# How a Small Helical Binder Meets the C-Terminal Helix of RecX

The binder covers a surface near the C-terminal end of its target, the regulatory protein RecX from Muribaculaceae. RecX proteins are best known for regulating the recombinase RecA. The covered surface mixes greasy patches with charge: two helices offer hydrophobic side chains, a tyrosine, basic residues on one side and acidic residues on the other.

Every structure and every binding outcome described here is computed by a model, not observed in an experiment, and whether any of these designs really binds is unknown.

Target sequence: MTKKEFEERTGYTIPEDRYKEIEAMYLEAGEGIDKDAFCKDFKHHSDSVLLYRYYQQSTNLKEKLDDLRAERLETARLLIKEAADIDSATLRNQAIKLLGHKTYLREKIKLGIEFDAYDYELVTEFL

Starting binder sequence: MLDIIDDFPGLSPRLARSAAAHVERRSRREGRSEAEARRRFRRALIFIARLQFGEDYRYNPRR

Computed backbone of the complex, before any changes:
Amino acid sequence: MTKKEFEERTGYTIPEDRYKEIEAMYLEAGEGIDKDAFCKDFKHHSDSVLLYRYYQQSTNLKEKLDDLRAERLETARLLIKEAADIDSATLRNQAIKLLGHKTYLREKIKLGIEFDAYDYELVTEFL
Amino acid sequence: MLDIIDDFPGLSPRLARSAAAHVERRSRREGRSEAEARRRFRRALIFIARLQFGEDYRYNPRR
């Protein structure tokens, strides 16, 4: 968000030094924060309240993303195990869709599951 | 080709030997030179080493 954009959204005219402080609070809130919501809150709250509110909001979003990433990883690990147990290319391909080739191979090593001919083909010919 | 494994201390010998066998079979099928097969095998071992030891793994050949 730019100083000009902030001034347009709030109706305030502010010194450059003050905008740098506001920009720092906006960046601490993280990506995905609605600019109109931030500017509205700025008009109604002190700096201490804004910093606290937007820091906690960013932290909550990060925690939710980390939880979703952990669930995806666990699902892919189960697919890798089952794919090896029943020799299923379909389940392997689903695990690769979730993780990508590199992470799929890394997780397979971590699980102690041996590479098959397909895994060696990936490593020796494509990656 | 198996001499290349000596440049990767600590790497799983079973994994390295299986990779070598795969490269040899594929290289024979594709008509690749010994030099090309060796280059592909070395690249594969570097990749596997990074999976096993981490992305900061440094390949330090003695040759």

Residues numbered above 100 are the target's; the binder ends at 63. At the start, the binder's helix 2 lies along the target's Y120, E121 and T124, using L15, S18, A19, H22 and V23. Its helix 3 sets A44, F47, I48 and L51 against V123, L105 and I109. Around this core, the binder's R26, R32 and R40 pair with the target's E121 and E125, while E55 pairs with K102 and R106.

Each mutant below is built on the running best, and replaces it only if the model ranks it higher.

## The greasy core between the helices

The first mutant carries I48Q, in the middle of helix 3. It is far less likely to bind, by the model, so I48 stays. I48 rests against the target's V123; with Q48 the calculation finds no dependable placement for the binder. A likely reason is polarity: glutamine's amide is a poor partner for a greasy valine.

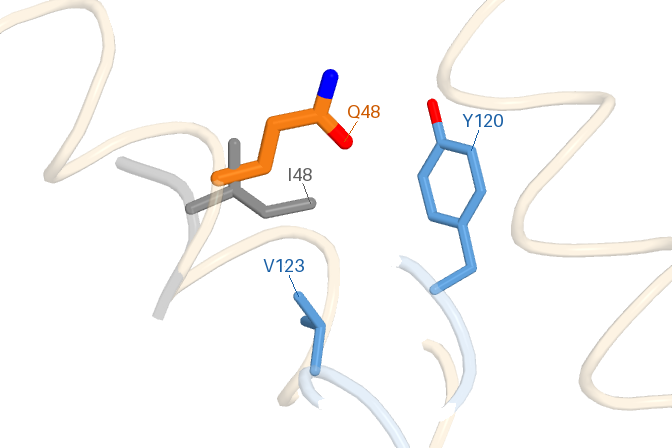
Close-up of I48Q beside the target's Y120 and V123, with the old side chain in gray, the new one in orange and the target's residues in blue. Each close-up shows one of several predicted models, with close polar atoms joined by dashes; the discussion ignores those that don't recur across predictions.

Next comes A44E, one helical turn earlier. Predicted affinity is much lower, and A44 is kept. The small alanine touches V123 and T124, whereas E44 leaves the binder without a trustworthy pose. Glutamate is both larger and charged, and the charge probably sits badly beside V123.

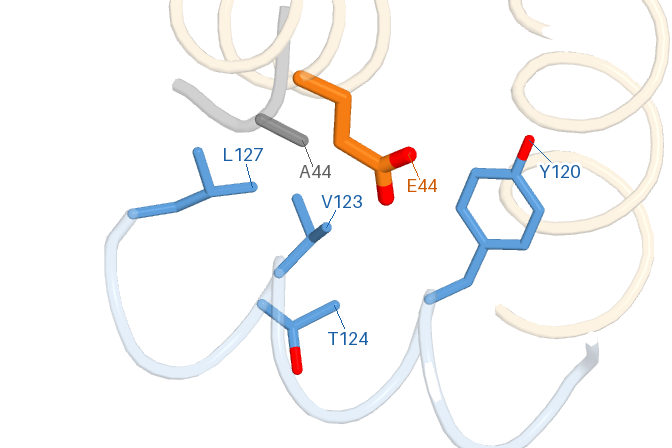
Close-up of A44E with the target's Y120, V123, T124 and L127.

On helix 2, the substitution is A19L. The calculation strongly disfavors it, and the running best is unchanged. A19 lies against the target's Y120, and L19 has no reliable position there. Since leucine is just as happy in greasy surroundings, size is the likelier problem.

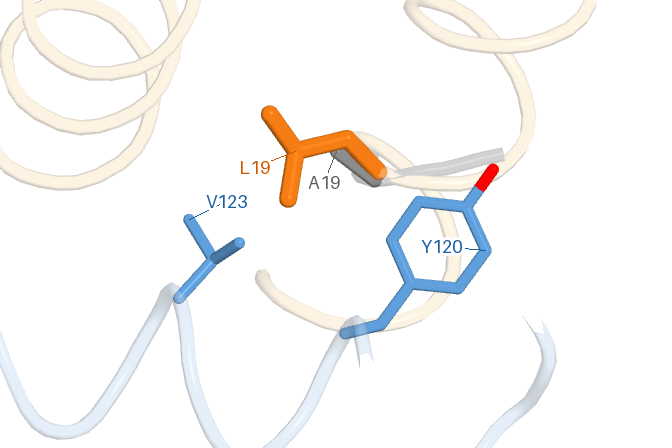
Close-up of A19L with the target's Y120 and V123.

L51H tests the far end of helix 3. This mutant also falls far below the running best in predicted binding, so L51 remains. L51 covers L105, R106 and I109 of the target; H51 yields no pose worth interpreting. Histidine is more polar than leucine, which plausibly weakens the contact with L105 and I109.

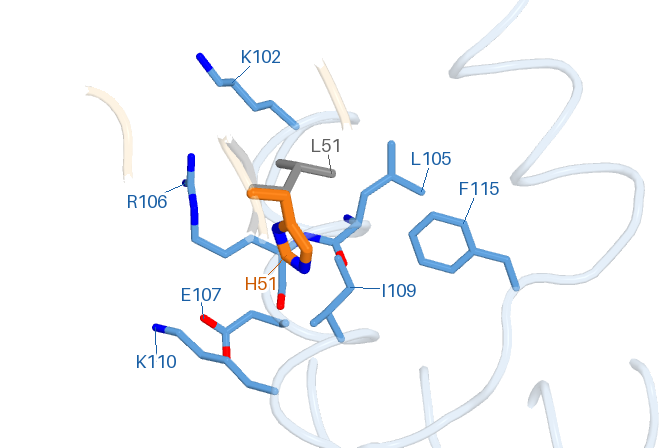
L51H laid onto the earlier design's pose, near the target's K102, L105, R106, I109 and F115.

## The charged rim and the loops

One mutant combines R32L, A44M and E55P. Its predicted affinity is lower, and none of the three is carried forward. L32 and P55 make no lasting contact, so the salt bridges from R32 to E125 and from E55 to K102 and R106 vanish. M44, meanwhile, reaches Y120, V123 and L127. The lost charge pairs may outweigh that gain, but the three effects cannot be separated.

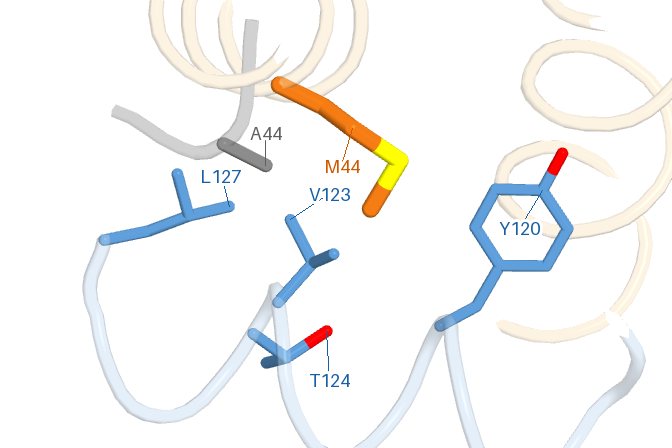
Close-up of A44M, from the triple mutant, with the target's Y120, V123, T124 and L127.

Another triple joins S18T, F47K and E55D. The model puts it about level with the running best, which therefore stays. T18 still touches Y120 and adds a hydrogen bond to it. K47 gives up L105 but hydrogen-bonds to the backbone of L127, and D55 keeps both salt bridges. Gains and losses may roughly cancel.

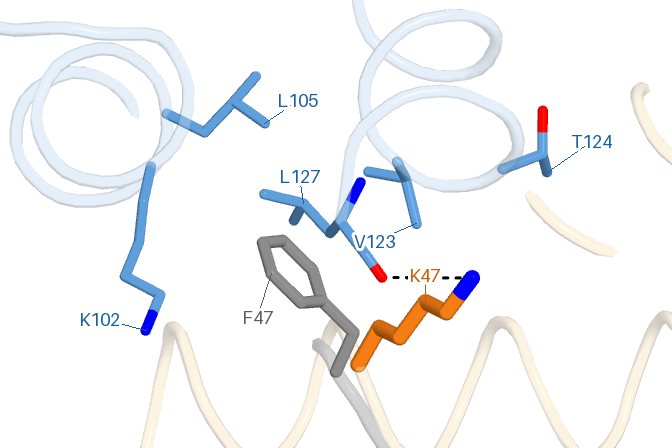
Close-up of F47K, from the triple mutant, with the target's K102, L105, V123, T124 and L127.

E55D is then tried alone. It is favored by the calculation and becomes the running best. D55 holds the same salt bridges to K102 and R106, as expected when the negative charge is kept. Nearby, L51 now also touches K102, and the backbones of R50 and L51 each hydrogen-bond to R106. The shorter acid may let the end of helix 3 settle closer.

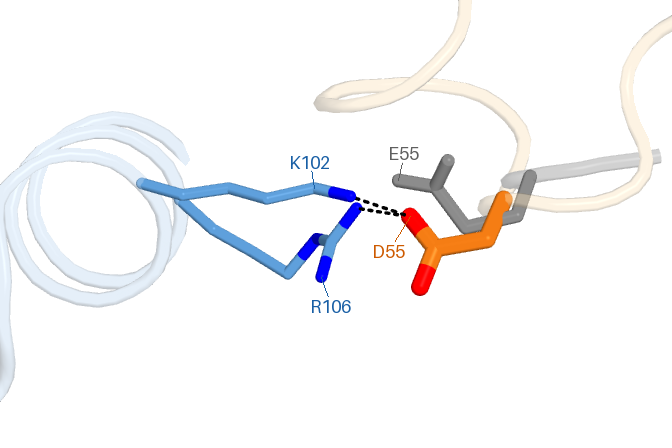
Close-up of E55D with the target's K102 and R106.

## The aromatic positions

H22F replaces one ring with another on helix 2. By the model, this mutant is much less likely to bind, and H22 stays. H22 contacts Y120, E121 and T124 and hydrogen-bonds to E121; F22 gets no confident placement. Phenylalanine cannot make that hydrogen bond, which may be part of the cost.

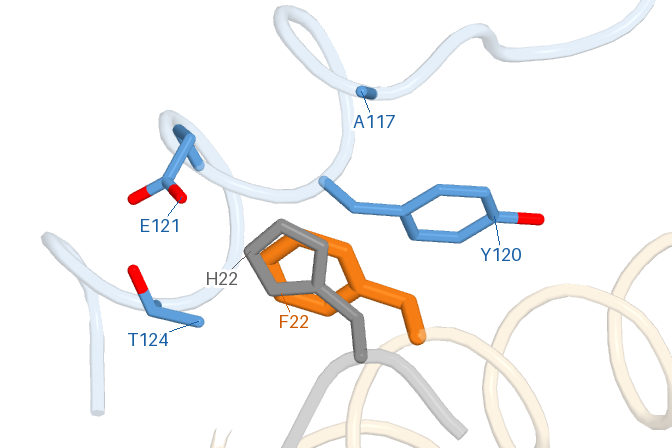
Close-up of H22F with the target's A117, Y120, E121 and T124.

F47L trims an aromatic side chain on helix 3. Predicted affinity drops sharply, so F47 is retained. F47 spans K102, L105, V123 and L127, while L47 keeps only V123 and L127. Leucine is smaller and probably leaves part of this surface uncovered. On helix 2, H22 and V23 also lose T124.

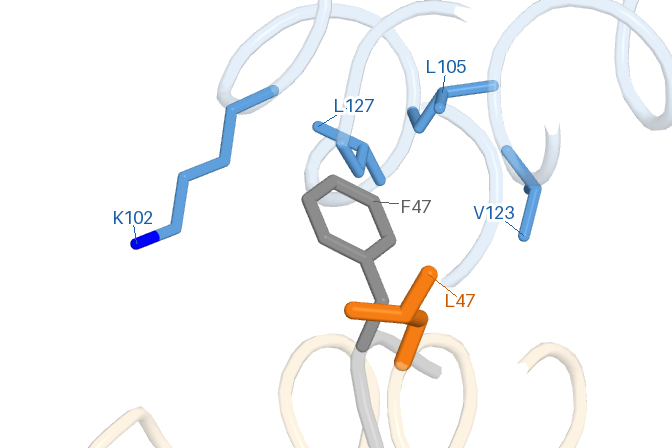
Close-up of F47L with the target's K102, L105, V123 and L127.

The same F47L returns alongside A19V and D55K. The calculation disfavors this mutant too, though less severely, and the running best holds. V19 still touches Y120, and L47 again misses K102 and L105. K55 loses the salt bridges, as expected for a positive charge facing K102 and R106. The contacts do not explain why the triple fares less badly than F47L alone.

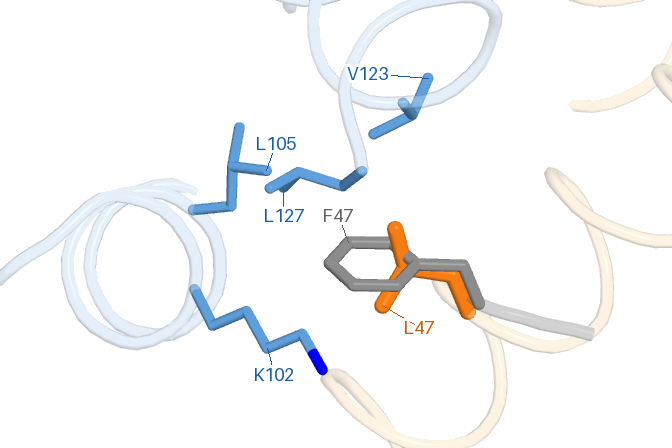
Close-up of F47L, from the triple mutant, with the target's K102, L105, V123 and L127.

## Along helix 3, from R40 to L51

R40L removes a charge near the start of the interface on helix 3. The outcome is a far lower predicted affinity, and R40 is kept. R40 forms a salt bridge with the target's E125. L40 cannot, and no steady pose emerges. The missing charge pair may contribute, though this mutant alone cannot show how much it matters.

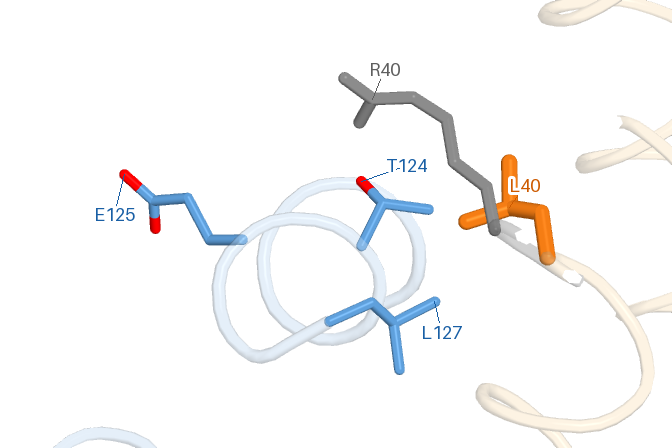
Close-up of R40L with the target's T124, E125 and L127.

L51M swaps one greasy side chain for another. Even so, the model ranks it far below the running best, and L51 stays. M51 keeps L105 and I109 but loses K102 and R106, including the backbone hydrogen bond to R106. R50's backbone bond to R106 and D55's salt bridge with K102 go as well. As both side chains are hydrophobic, shape is the likelier issue.

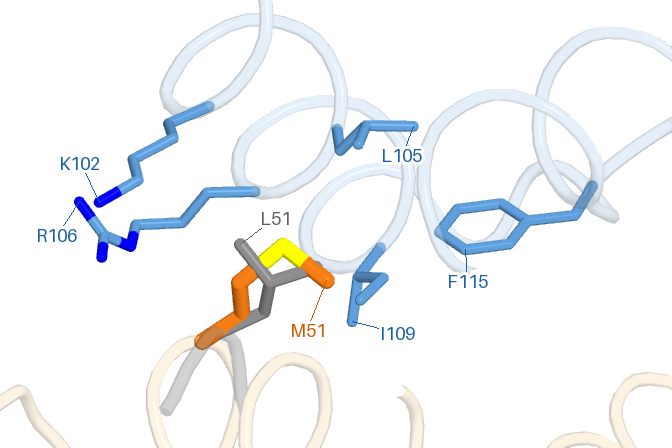
Close-up of L51M with the target's K102, L105, R106, I109 and F115.

## Where the two helices meet Y120 and L127

The next mutant joins S18T, A19K and R43K. It is strongly disfavored by the calculation, and all three are dropped. S18 and A19 touch Y120, and R43 only grazes T124 and E125; none of the replacements has a dependable position. K19, long and charged where alanine was small, is a plausible culprit, but no single substitution is isolated.

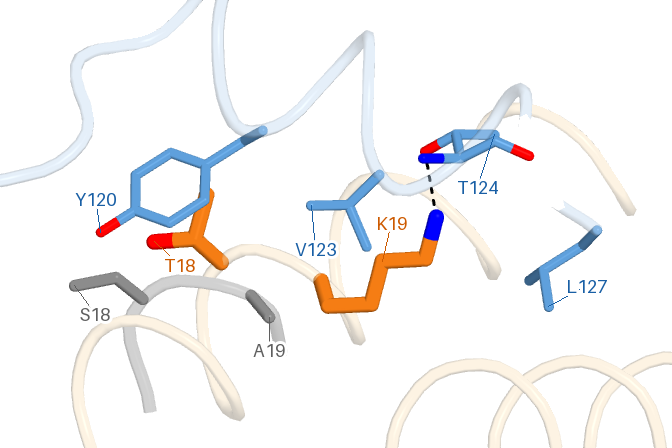
Close-up of S18T and A19K, from the triple mutant, with the target's Y120, V123, T124 and L127.

S18G, R40F and A44M arrive together. Predicted affinity is higher, and all three enter the running best. G18 hardly meets Y120, and F40 exchanges the salt bridge with E125 for contact with T124 and L127. M44 now covers Y120, V123, T124 and L127. Added hydrophobic surface from F40 and M44 may help, though the credit belongs to the set.

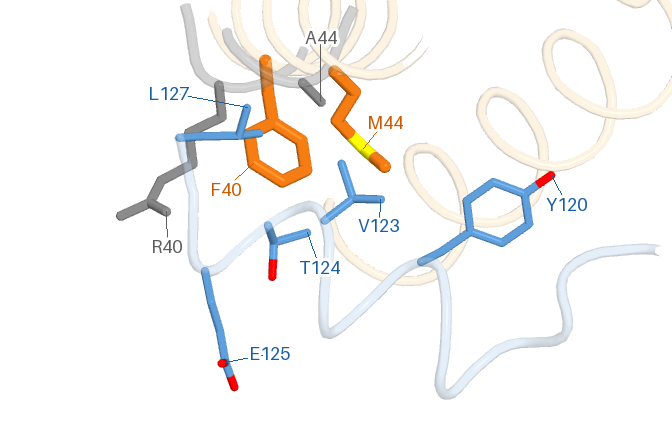
Close-up of R40F and A44M, from the triple mutant, with the target's Y120, V123, T124, E125 and L127.

## The helix 2 face, revisited

L15F enlarges the side chain near the start of helix 2. The mutant is less likely to bind, by the model, and L15 remains. F15 gains contact with I113 and E114 while keeping I109 and F115. Yet I48, across on helix 3, loses both Y120 and V123. The bulkier ring may fit locally at the expense of the core.

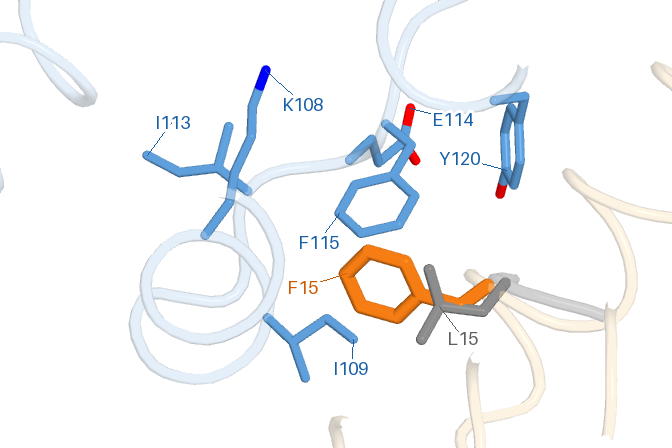
Close-up of L15F with the target's I109, I113, E114, F115 and Y120.

A19L is tested again, now with G18, F40 and M44 present. Predicted binding is again far weaker, and A19 stays. L19 keeps its contact and backbone hydrogen bond with Y120, but M44 loses Y120 and R29 loses its salt bridge with E121. Leucine's extra bulk probably crowds its neighbors.

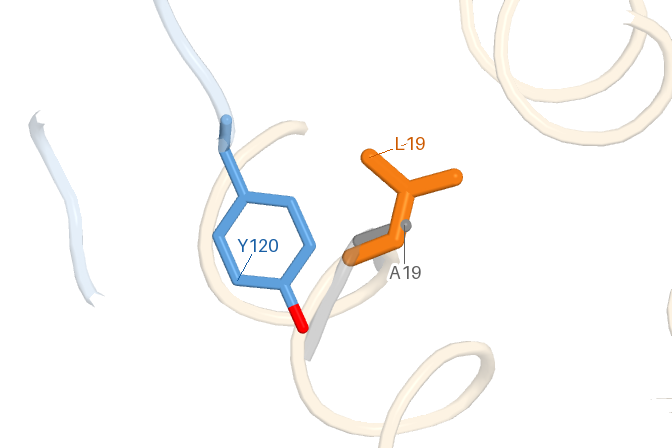
Close-up of A19L in the later design, with the target's Y120.

L15N, M44A and L51I form another triple. The model places it far below the running best, which is unchanged. No reliable pose remains to compare. N15 puts a polar group where L15 met I109 and F115, and A44 gives up most of methionine's surface; either could hurt, and I51 cannot be judged separately.

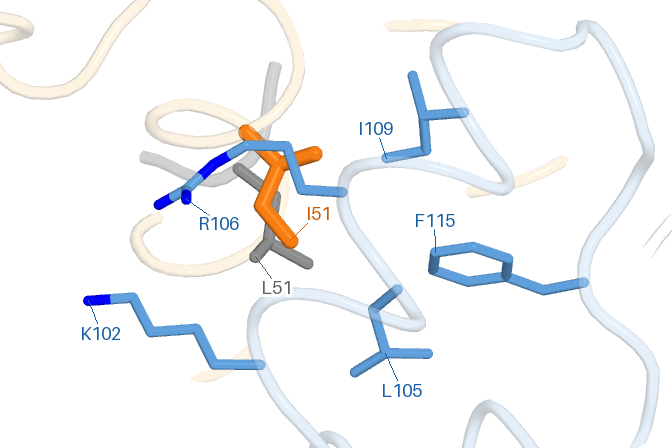
Close-up of L51I, from the triple mutant, with the target's K102, L105, R106, I109 and F115.

H22F also gets a second test in this newer setting. This time it is favored by the calculation and joins the running best. F22 gives up the hydrogen bond to E121 but touches Y120, E121 and T124, the last of which H22 had stopped reaching. An aromatic ring suits a tyrosine neighbor. Why the same substitution failed earlier is not clear from the contacts; the changes at 18, 40 and 44 are the difference in setting.

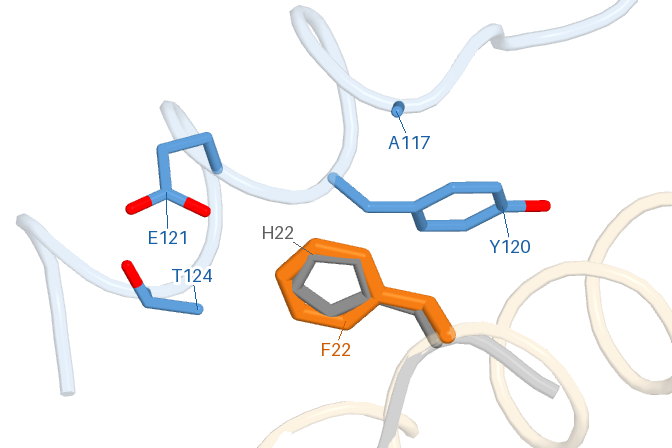
Close-up of H22F in the later design, with the target's A117, Y120, E121 and T124.

## What this target wants from a binder

The last running best is the overall best, and its predicted affinity is far higher than the starting design's. It carries S18G, H22F, R40F, A44M and E55D.

Final binder sequence: MLDIIDDFPGLSPRLARGAAAFVERRSRREGRSEAEARRFFRRMLIFIARLQFGDDYRYNPRR

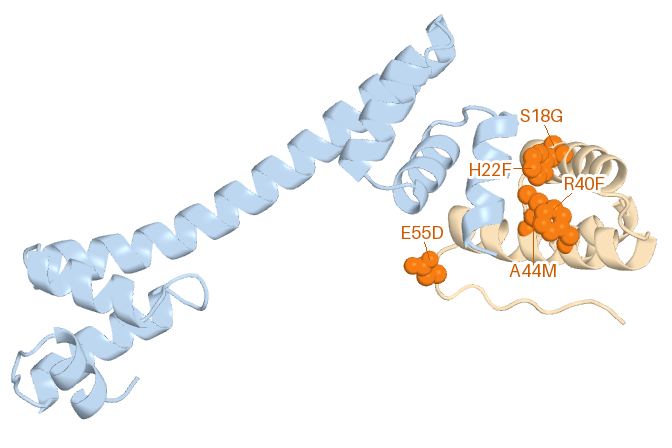
The whole final complex, with the target in pale blue, the binder in pale orange and the side chains that differ from the start as orange spheres.

The predictions favor a hydrophobic core on helix 3. Position 51 wants leucine: histidine and methionine each rank far worse, and isoleucine appears only in a failing triple. Position 48 wants a greasy side chain against V123, not glutamine. Position 47 favors phenylalanine over leucine; lysine is tolerated in one mixed mutant, so its own effect is unknown.

On helix 2, position 19 should stay small beside Y120. Leucine fails there twice, and valine and lysine occur only in mutants that rank lower. Leucine suits position 15 better than phenylalanine does, while asparagine is untested alone. At position 22, phenylalanine helps only once glycine 18, F40 and M44 are in place.

Those three are favored as a group. Methionine at 44 also sits in a losing triple, but glutamate there is clearly disfavored. At 40, phenylalanine belongs to the winning set although it gives up a salt bridge, whereas leucine fails in the earlier setting.

At the rim, position 55 wants a negative charge facing K102 and R106, with aspartate preferred to glutamate. Proline and lysine there lose the salt bridges, though both were tried only in combination. Above all, the predictions advise against polar or charged groups in the greasy core, extra bulk at position 19, and assuming that a substitution's effect will survive a change in its neighbors.